# Reshaping a helical minibinder against a Xanthomonas citri protein

The surface this binder covers combines a stretch of beta sheet with the helices and loops beside it, and carries both hydrophobic and charged side chains. It belongs to a Xanthomonas citri protein annotated as containing a calcium/calmodulin-dependent protein kinase II association domain. The binder is a 76-residue chain with two helices joined by a loop.

Target sequence: MADLYAPDGVLLPTVSNEVRASREQIENYFEMFLTKKPQGVVNYRTVRVLDDDSAVDAGVYTFTLTDKAGNKSNVQARYTFVYEKRDGKWLIINHHSSAMPEVDTRAAVAKAK

Starting binder: HLSLEQEIRVLSELLEVKREELESFLEMAERYLENKVSSPKERREAEESIRSMANMFIEGMETVLEAIEALEAAMQ

Predicted complex (target, then binder):
């Protein structure tokens, strides 16, 4: 997974404030993410080729995650992958994943009890 | 039914992805399965998660290559 990223690739994950800018940081993120048993699907994507060696894939994906008790939940995010072709190989040079911006305020009210 | 390694190999051959590009992915997946997974059930779940993420990447690359091919055709 981390090997799909360029050595100087950057990951900005949905649920972590830490930007992952090294292979070790990206691998640590995916090891943690795998503990949640993710199952992902792309809801829609738009691909734009920038030139012979660069492209952008942006859209929305949804991950079904599983907690320790076996309960499933869905996390949906807006994503951007930026690809660059290096030595005949397409690599991710930037991956941004951001939470959906509309926040359900009912959860905040429940906490106030 | 195929093992995770065999399924990824089949997809690599179908999409003409070079073997060395997938070897690093397979090495990371094998390290995770060996070091962090302790039961047959957990192994199956981890393999499904790894396969799901790999498929999303492969589908993205297919779309990029199709878009490039379409642009090349339009330029002729």
């Amino acid at each position: 997974m981390a090997d799909l990223y360029a050595p100087d690739g950057v990951l900005l994950p949905t649920v972590s404030n830490e930007v992952r800018a090294s292979r070790e940081q990206i691998e640590n993120y995916f090891e943690m993410f795998l503990t949640k048993k993710p199952q992902g699907v792309v809801n829609y994507r738009t691909v734009r080729v920038l030139d012979d060696d660069s492209a952008v894939d942006a859209g929305v994906y949804t991950f079904t995650l599983t907690d320790k008790a076996g309960n499933k939940s869905n996390v949906q995010a807006r994503y951007t992958f930026v690809y660059e072709k290096r030595d005949g190989k397409w690599l991710i040079i930037n991956h941004h994943s951001s939470a959906m911006p509309e926040v359900d305020t009912r959860a905040a009210v429940a906490k106030a009890k | 039914h195929l093992s995770l390694e065999q399924e990824i190999r089949v997809l690599s051959e179908l999409l003409e992805v070079k073997r060395e590009e997938l070897e690093s992915f397979l090495e990371m997946a094998e390290r995770y399965l060996e070091n962090k997974v302790s039961s047959p059930k957990e192994r199956r779940e981890a393999e499904e998660s790894i396969r799901s993420m790999a498929n999303m990447f492969i589908e993205g690359m297919e779309t990029v290559l199709e878009a490039i091919e379409a642009l090349e055709a339009a330029m002729q």

Every structure and verdict here comes from computation, and no affinity has been measured. In each round, a script makes substitutions in the working design, the best so far, and the variant is compared with it.

1. What does F25I/Y32F/M53Q, spread over both binder helices, do to the starting design? Prediction: it ranks worse. Originally, Phe25 touches target Met1, Tyr32 meets target Leu34, and Met53 lies against target Met1, Phe33 and Leu34. The variant cannot be placed reliably, so its contacts are unknown. A polar glutamine may suit that greasy patch poorly, but any of the three substitutions could be responsible.

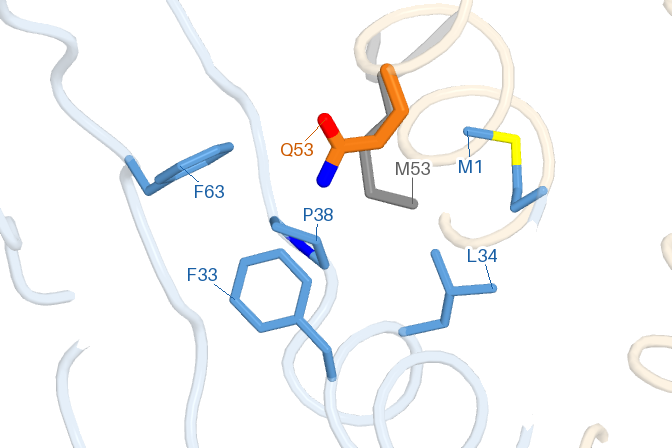
M53Q near target Met1, Phe33, Leu34, Pro38 and Phe63, with the old side chain in gray, the new one in orange and target residues in blue, as in all the close-ups. Only one of the repeated predictions is pictured each time, with dashes for its possible hydrogen bonds; the text goes by what most predictions agree on, which may be fewer bonds.

2. How does the binder take R19G/E27R in the first helix with A67M in the second? Prediction: affinity is essentially unchanged. Positions 19 and 27 have no consistent contact with the target before or after. Ala67 only grazes target Val47 and Val49, while methionine settles against Val47. That hydrophobic pairing brings no net gain in this combination, so the starting sequence remains the working design.

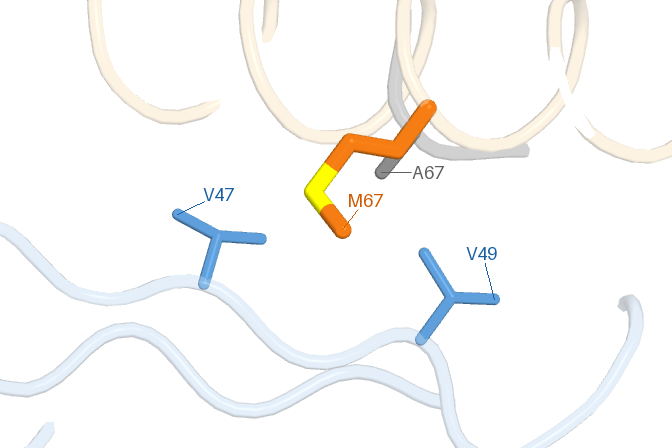
A67M beside target Val47 and Val49.

3. What follows from S24M in the first helix and E42D/E48R in the second? Prediction: the variant ranks far better and becomes the working design. Ser24 only brushes target Asp3, whereas the longer, hydrophobic methionine rests against Asp3 and Leu4. Position 42 stays clear of the target, and position 48 keeps its backbone hydrogen bond to target Gln39. The binder also repositions: Leu2 reaches target Asp51, and Glu7 and Val10 reach target Val49, while Ile50, Met53 and Phe57 leave target Leu34, Met1 and Leu4, respectively. Met24 is a plausible contributor, though it is not tested alone.

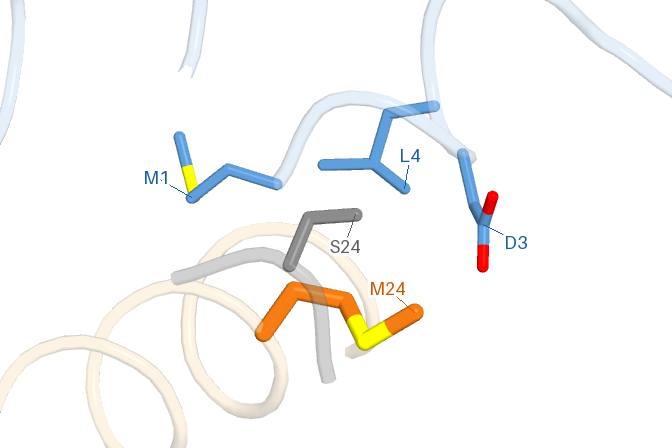
S24M with target Met1, Asp3 and Leu4, the old binder superimposed on the new pose.

4. Does R19G, in the first helix, matter on its own? Prediction: the ranking hardly moves. Neither arginine nor glycine engages the target here, although binder Phe25 loses touch with target Leu34. Glycine usually destabilizes a helix, but no clear cost appears at this position. The working design keeps Arg19.

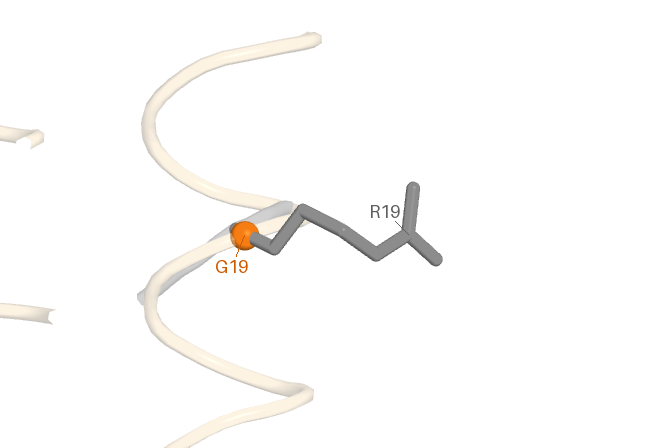
R19G, with no target residue near enough to show.

5. What happens with L14F/E21K/Y32W, all along the first helix? Prediction: affinity falls sharply. Phe14 keeps leucine's contacts with target Ala55, Tyr83 and Trp90 and adds Val47. Trp32 likewise adds target Glu31 to Leu34 and Thr35. Lys21 still touches target Leu4 but loses glutamate's contact and hydrogen bond with target Tyr83, and binder Arg31 loses its salt bridge to target Glu27. Blame cannot be assigned to one substitution, but the wider reach of the larger rings does not rescue the set.

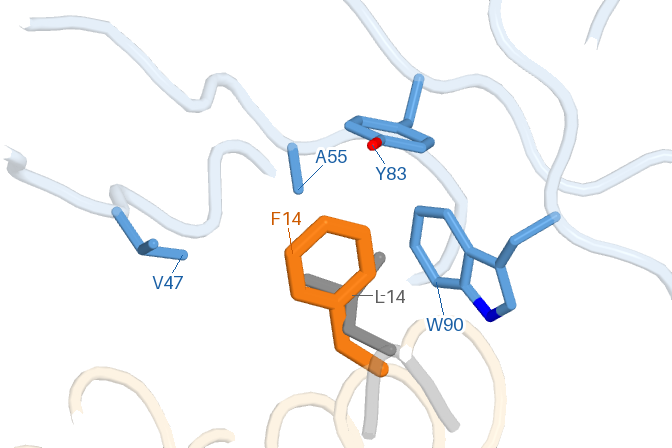
L14F among target Val47, Ala55, Tyr83 and Trp90.

6. What is the effect of E21P alone, midway along the first helix? Prediction: it ranks much worse. Glu21 lies against target Leu4 and Tyr83 and hydrogen bonds to the tyrosine, whereas proline meets target Lys89 instead. The binder moves, and Leu2, Glu7 and Val10 let go of target Asp51 and Val49. Proline cannot supply that hydrogen bond and tends to kink helices, and both effects probably contribute.

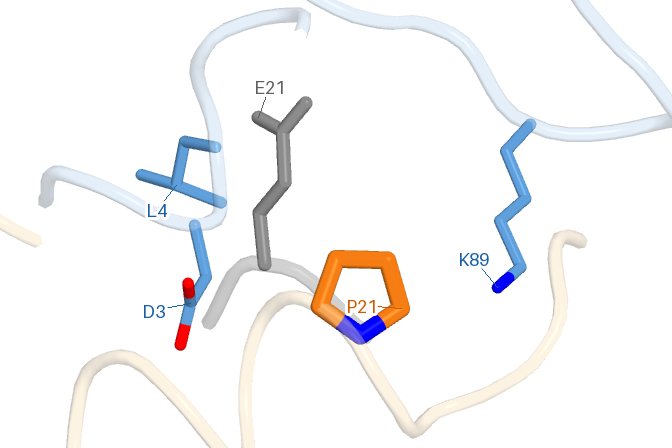
E21P with target Asp3, Leu4 and Lys89, the old binder overlaid on the new pose.

7. How does the first helix respond to V10A/E21G/M28L? Prediction: the set is expected to weaken binding. Ala10 retains target Val49 and Trp90 but no longer reaches Asp52. Gly21 has no side chain to offer target Tyr83 and only skims Met1 and Leu4. Leu28 keeps target Met1 while giving up methionine's contacts with Phe30 and Leu34. Packing thins at each site, so the loss may be shared.

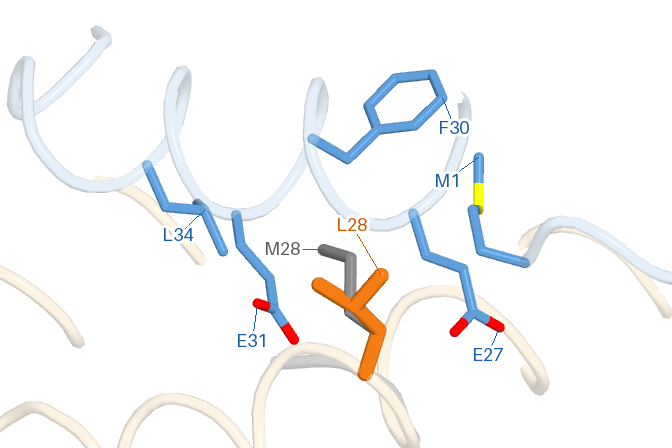
M28L near target Met1, Glu27, Phe30, Glu31 and Leu34.

8. What does R48Q do in the second helix? Prediction: the two designs rank about level. Glutamine preserves the backbone hydrogen bond that arginine makes with target Gln39. The positive charge therefore looks dispensable, though with nothing gained, Arg48 stays.

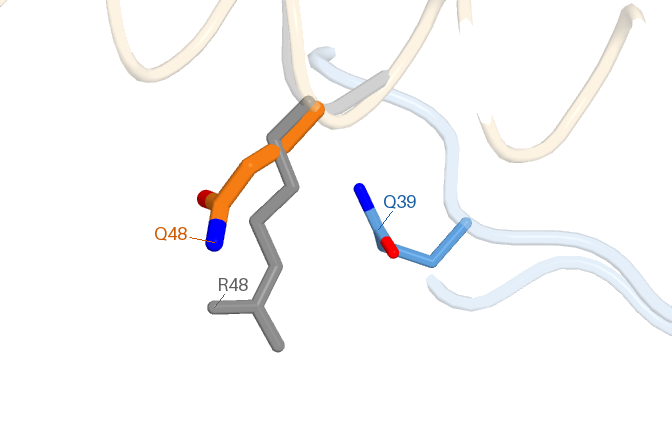
R48Q next to target Gln39.

9. And E20A, in the first helix? Prediction: there is no appreciable change in affinity. Glutamate and alanine both make only glancing contact with target Leu4, which suggests a peripheral position. Elsewhere, binder Leu2 picks up target Asp52, and Leu14 loses contact with target Ala55 and Trp90 without an evident penalty. Glu20 is retained.

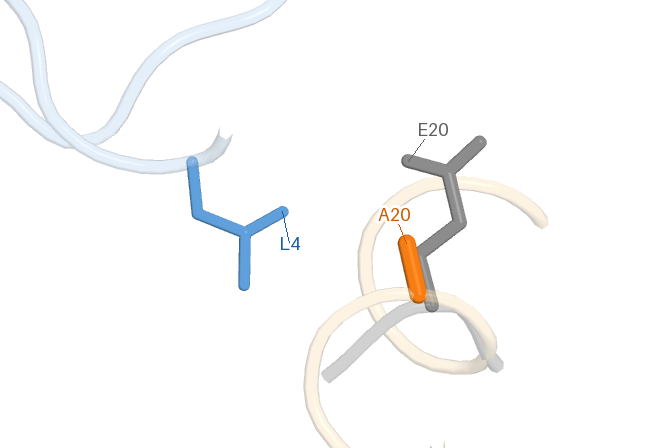
E20A beside target Leu4.

10. What if R48E restores the starting residue at this second-helix position? Prediction: it ranks about the same. The backbone hydrogen bond to target Gln39 fades to a slight touch. Positive, neutral and negative side chains all perform similarly here, so E48R is unlikely to explain the gain in round 3. The working design is unchanged.

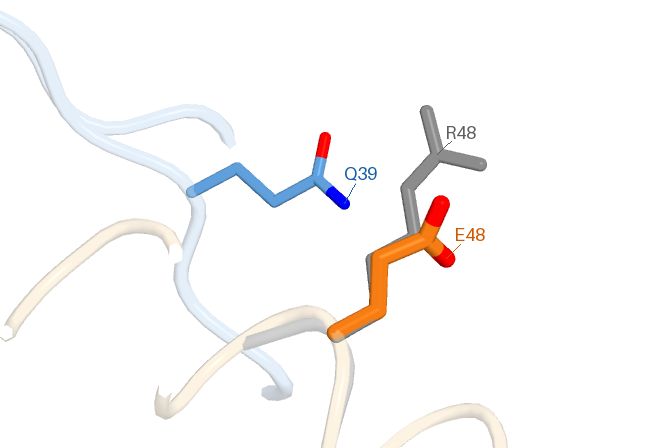
R48E next to target Gln39.

11. How does E21R, a charge reversal in the first helix, fare? Prediction: affinity holds roughly steady. Like glutamate, arginine touches target Leu4 and hydrogen bonds to target Tyr83, and it also lies against target Phe81 and Ile92. The Lys21, Pro21 and Gly21 variants all lack that bond, so reaching the tyrosine may matter more than charge. Glu21 stays in place.

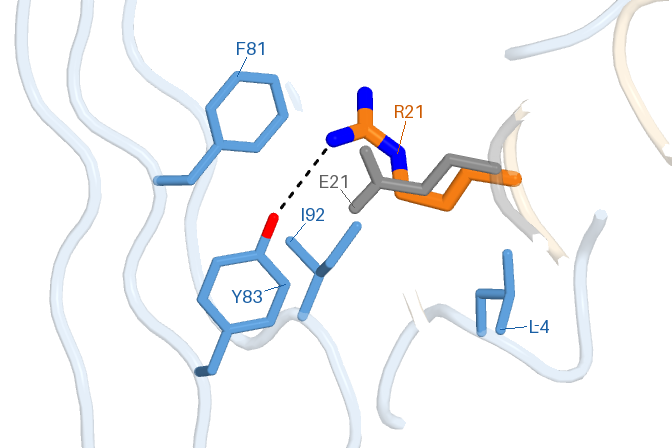
E21R among target Leu4, Phe81, Tyr83 and Ile92.

12. What comes of V10T/E20I in the first helix plus V64A in the second? Prediction: the ranking drops steeply. In the working design, Val10 sits against target Val49, Asp52 and Trp90, Glu20 grazes target Leu4, and Val64 meets target Val47. No trustworthy arrangement emerges for the variant. Making one valine polar and shrinking the other could erode hydrophobic packing, but the substitutions cannot be separated.

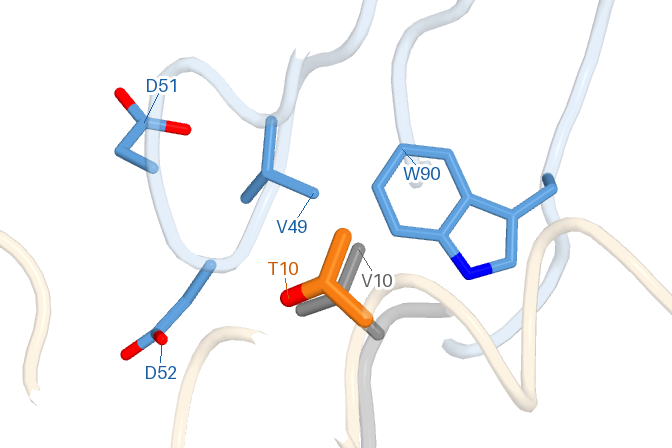
V10T near target Val49, Asp51, Asp52 and Trp90.

13. What does V10W do by itself, early in the first helix? Prediction: affinity falls. Tryptophan keeps valine's contacts with target Val49 and Asp52 but loses Trp90. Nearby, binder Leu14 parts from target Ala55 and Trp90, and Glu7 from target Val49. The large ring probably fits this spot less well than compact valine, disturbing its neighbours.

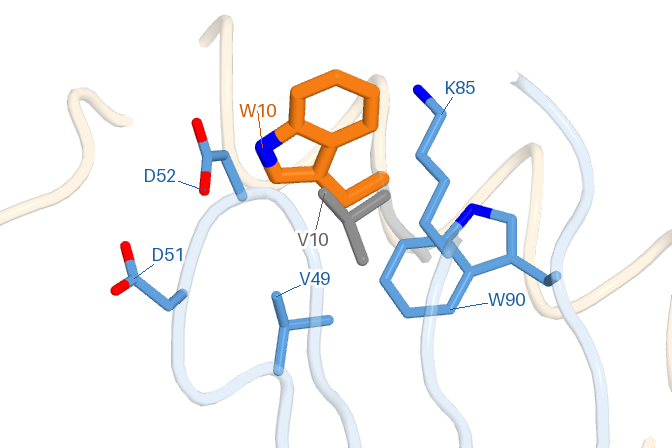
V10W with target Val49, Asp51, Asp52, Lys85 and Trp90.

14. One helical turn along, what about L14S? Prediction: it is expected to weaken binding greatly. Leucine nestles among target Ala55, Tyr83 and Trp90, while serine makes no lasting contact. Binder Glu7 also loses target Val49, and Met56 its backbone hydrogen bond to target Arg45. A small polar side chain seems unable to cover this largely aromatic patch.

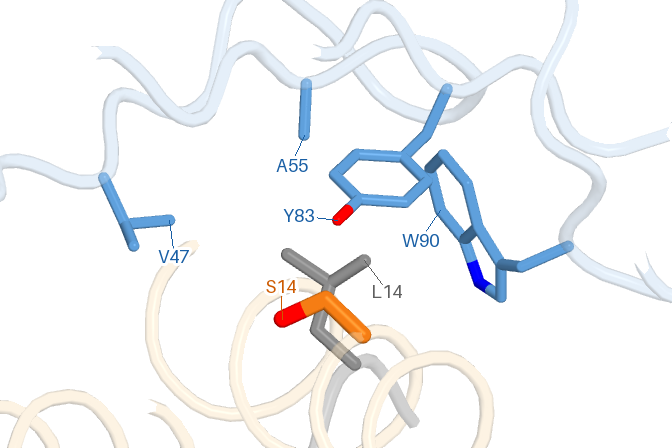
L14S facing target Val47, Ala55, Tyr83 and Trp90.

15. How do E21P/M24I in the first helix and R48S in the second work together? Prediction: the combination ranks far worse. Pro21 loses target Tyr83 and scarcely reaches Leu4, and Ile24 keeps target Asp3 but drops Leu4. Ser48 adds a hydrogen bond to target Gln39. The binder shifts, again releasing its N-terminal hold on target Val49 and Asp51. Since E21P alone is so costly, this says little about the other two substitutions.

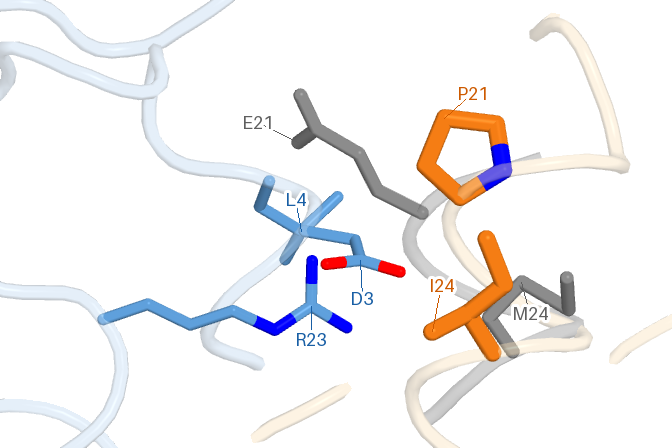
E21P/M24I near target Asp3, Leu4 and Arg23, the old binder superimposed on the new pose.

16. What does K36G do in the loop between the helices? Prediction: affinity rises, and this variant becomes the working design. Neither residue makes a stable contact with the target, so the effect appears indirect. Target Lys37 gains a hydrogen bond from binder Tyr32, a salt bridge from Asp42 and packing from Ala46, while losing its salt bridge to Glu45. Binder Arg48 also gives up its backbone bond to target Gln39. Glycine may let the loop turn more easily, or removing a positive charge may make the region more welcoming to Lys37.

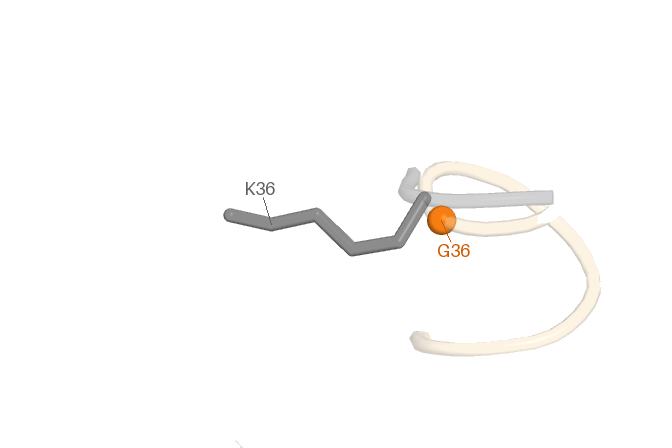
K36G, with no target residue close enough to draw.

17. What results from K18D, a charge swap in the first helix? Prediction: affinity drops a long way. Lys18 forms a salt bridge with target Asp57 and a hydrogen bond with target Tyr83, despite lying near the like-charged target Arg45. Aspartate pairs with target Lys89 instead, in a displaced binder whose N-terminal end loses target Val49 and Asp51. Shorter and negative, it probably cannot occupy lysine's place beside Asp57.

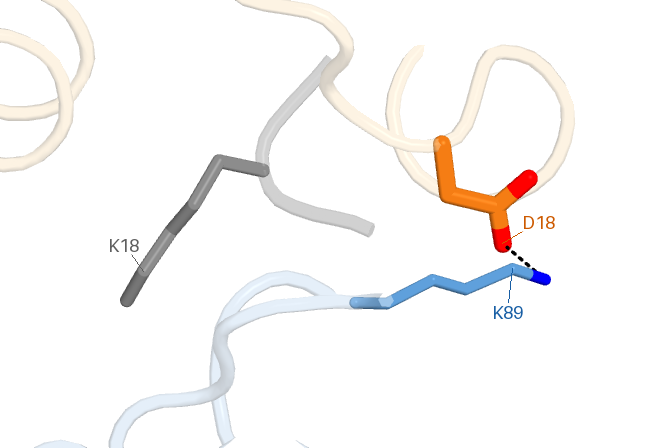
K18D with target Lys89, the old binder overlaid on the new pose.

18. How does L14S/F25I in the first helix with I50A in the second compare? Prediction: it ranks much worse. Ser14 abandons target Ala55, Tyr83 and Trp90, and Ile25 loses phenylalanine's contact with target Leu34. Position 50 only brushes Leu34 either way. The binder moves off target Val49 and Asp51 once more. Given round 14, L14S could be enough to explain the fall.

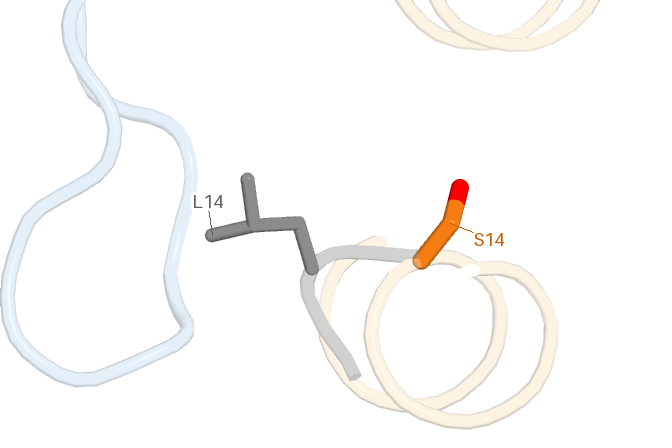
L14S, with the old binder superimposed on the new pose and no target residue near enough to show.

The best design overall comes from round 16 and carries S24M/K36G/E42D/E48R. It ranks far better than the start, and its interface is predicted with confidence.

Final binder: HLSLEQEIRVLSELLEVKREELEMFLEMAERYLENGVSSPKDRREAERSIRSMANMFIEGMETVLEAIEALEAAMQ

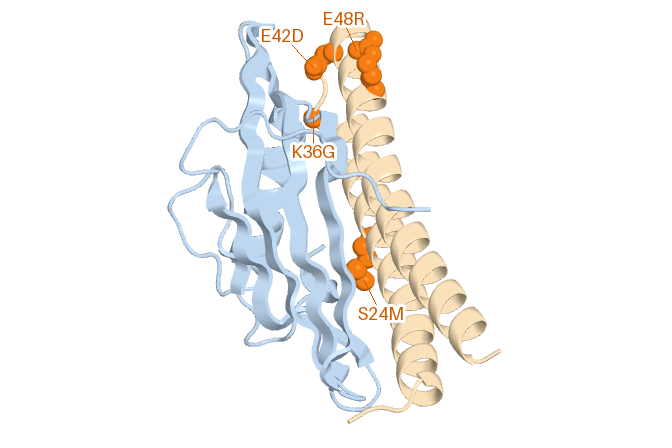
The whole final complex, with the target in pale blue, the binder in pale orange and side chains that differ from the start as orange spheres.

So what does this target want? The predictions favor a first helix that presents medium-sized hydrophobic side chains to the sheet: Val10 against target Val49 and Trp90, and Leu14 against target Ala55, Tyr83 and Trp90. They favor lysine at binder position 18, pairing with target Asp57, and a long side chain at 21, glutamate or arginine, that can hydrogen bond to target Tyr83.

Further along, binder Met24 and Met28 cover the target's N-terminal residues, and Met56 lies against target Val42, Tyr61 and Phe63, although none is tested alone. Glycine is favored at loop position 36, with binder Tyr32 and Asp42 engaging target Lys37. Binder positions 19, 20 and 48 tolerate the single substitutions tried.

The predictions argue against tryptophan at 10, serine at 14, aspartate at 18 and proline at 21. They also warn against changes that pull the binder's N-terminal end away from target Val49 and Asp51, even when a new salt bridge forms elsewhere.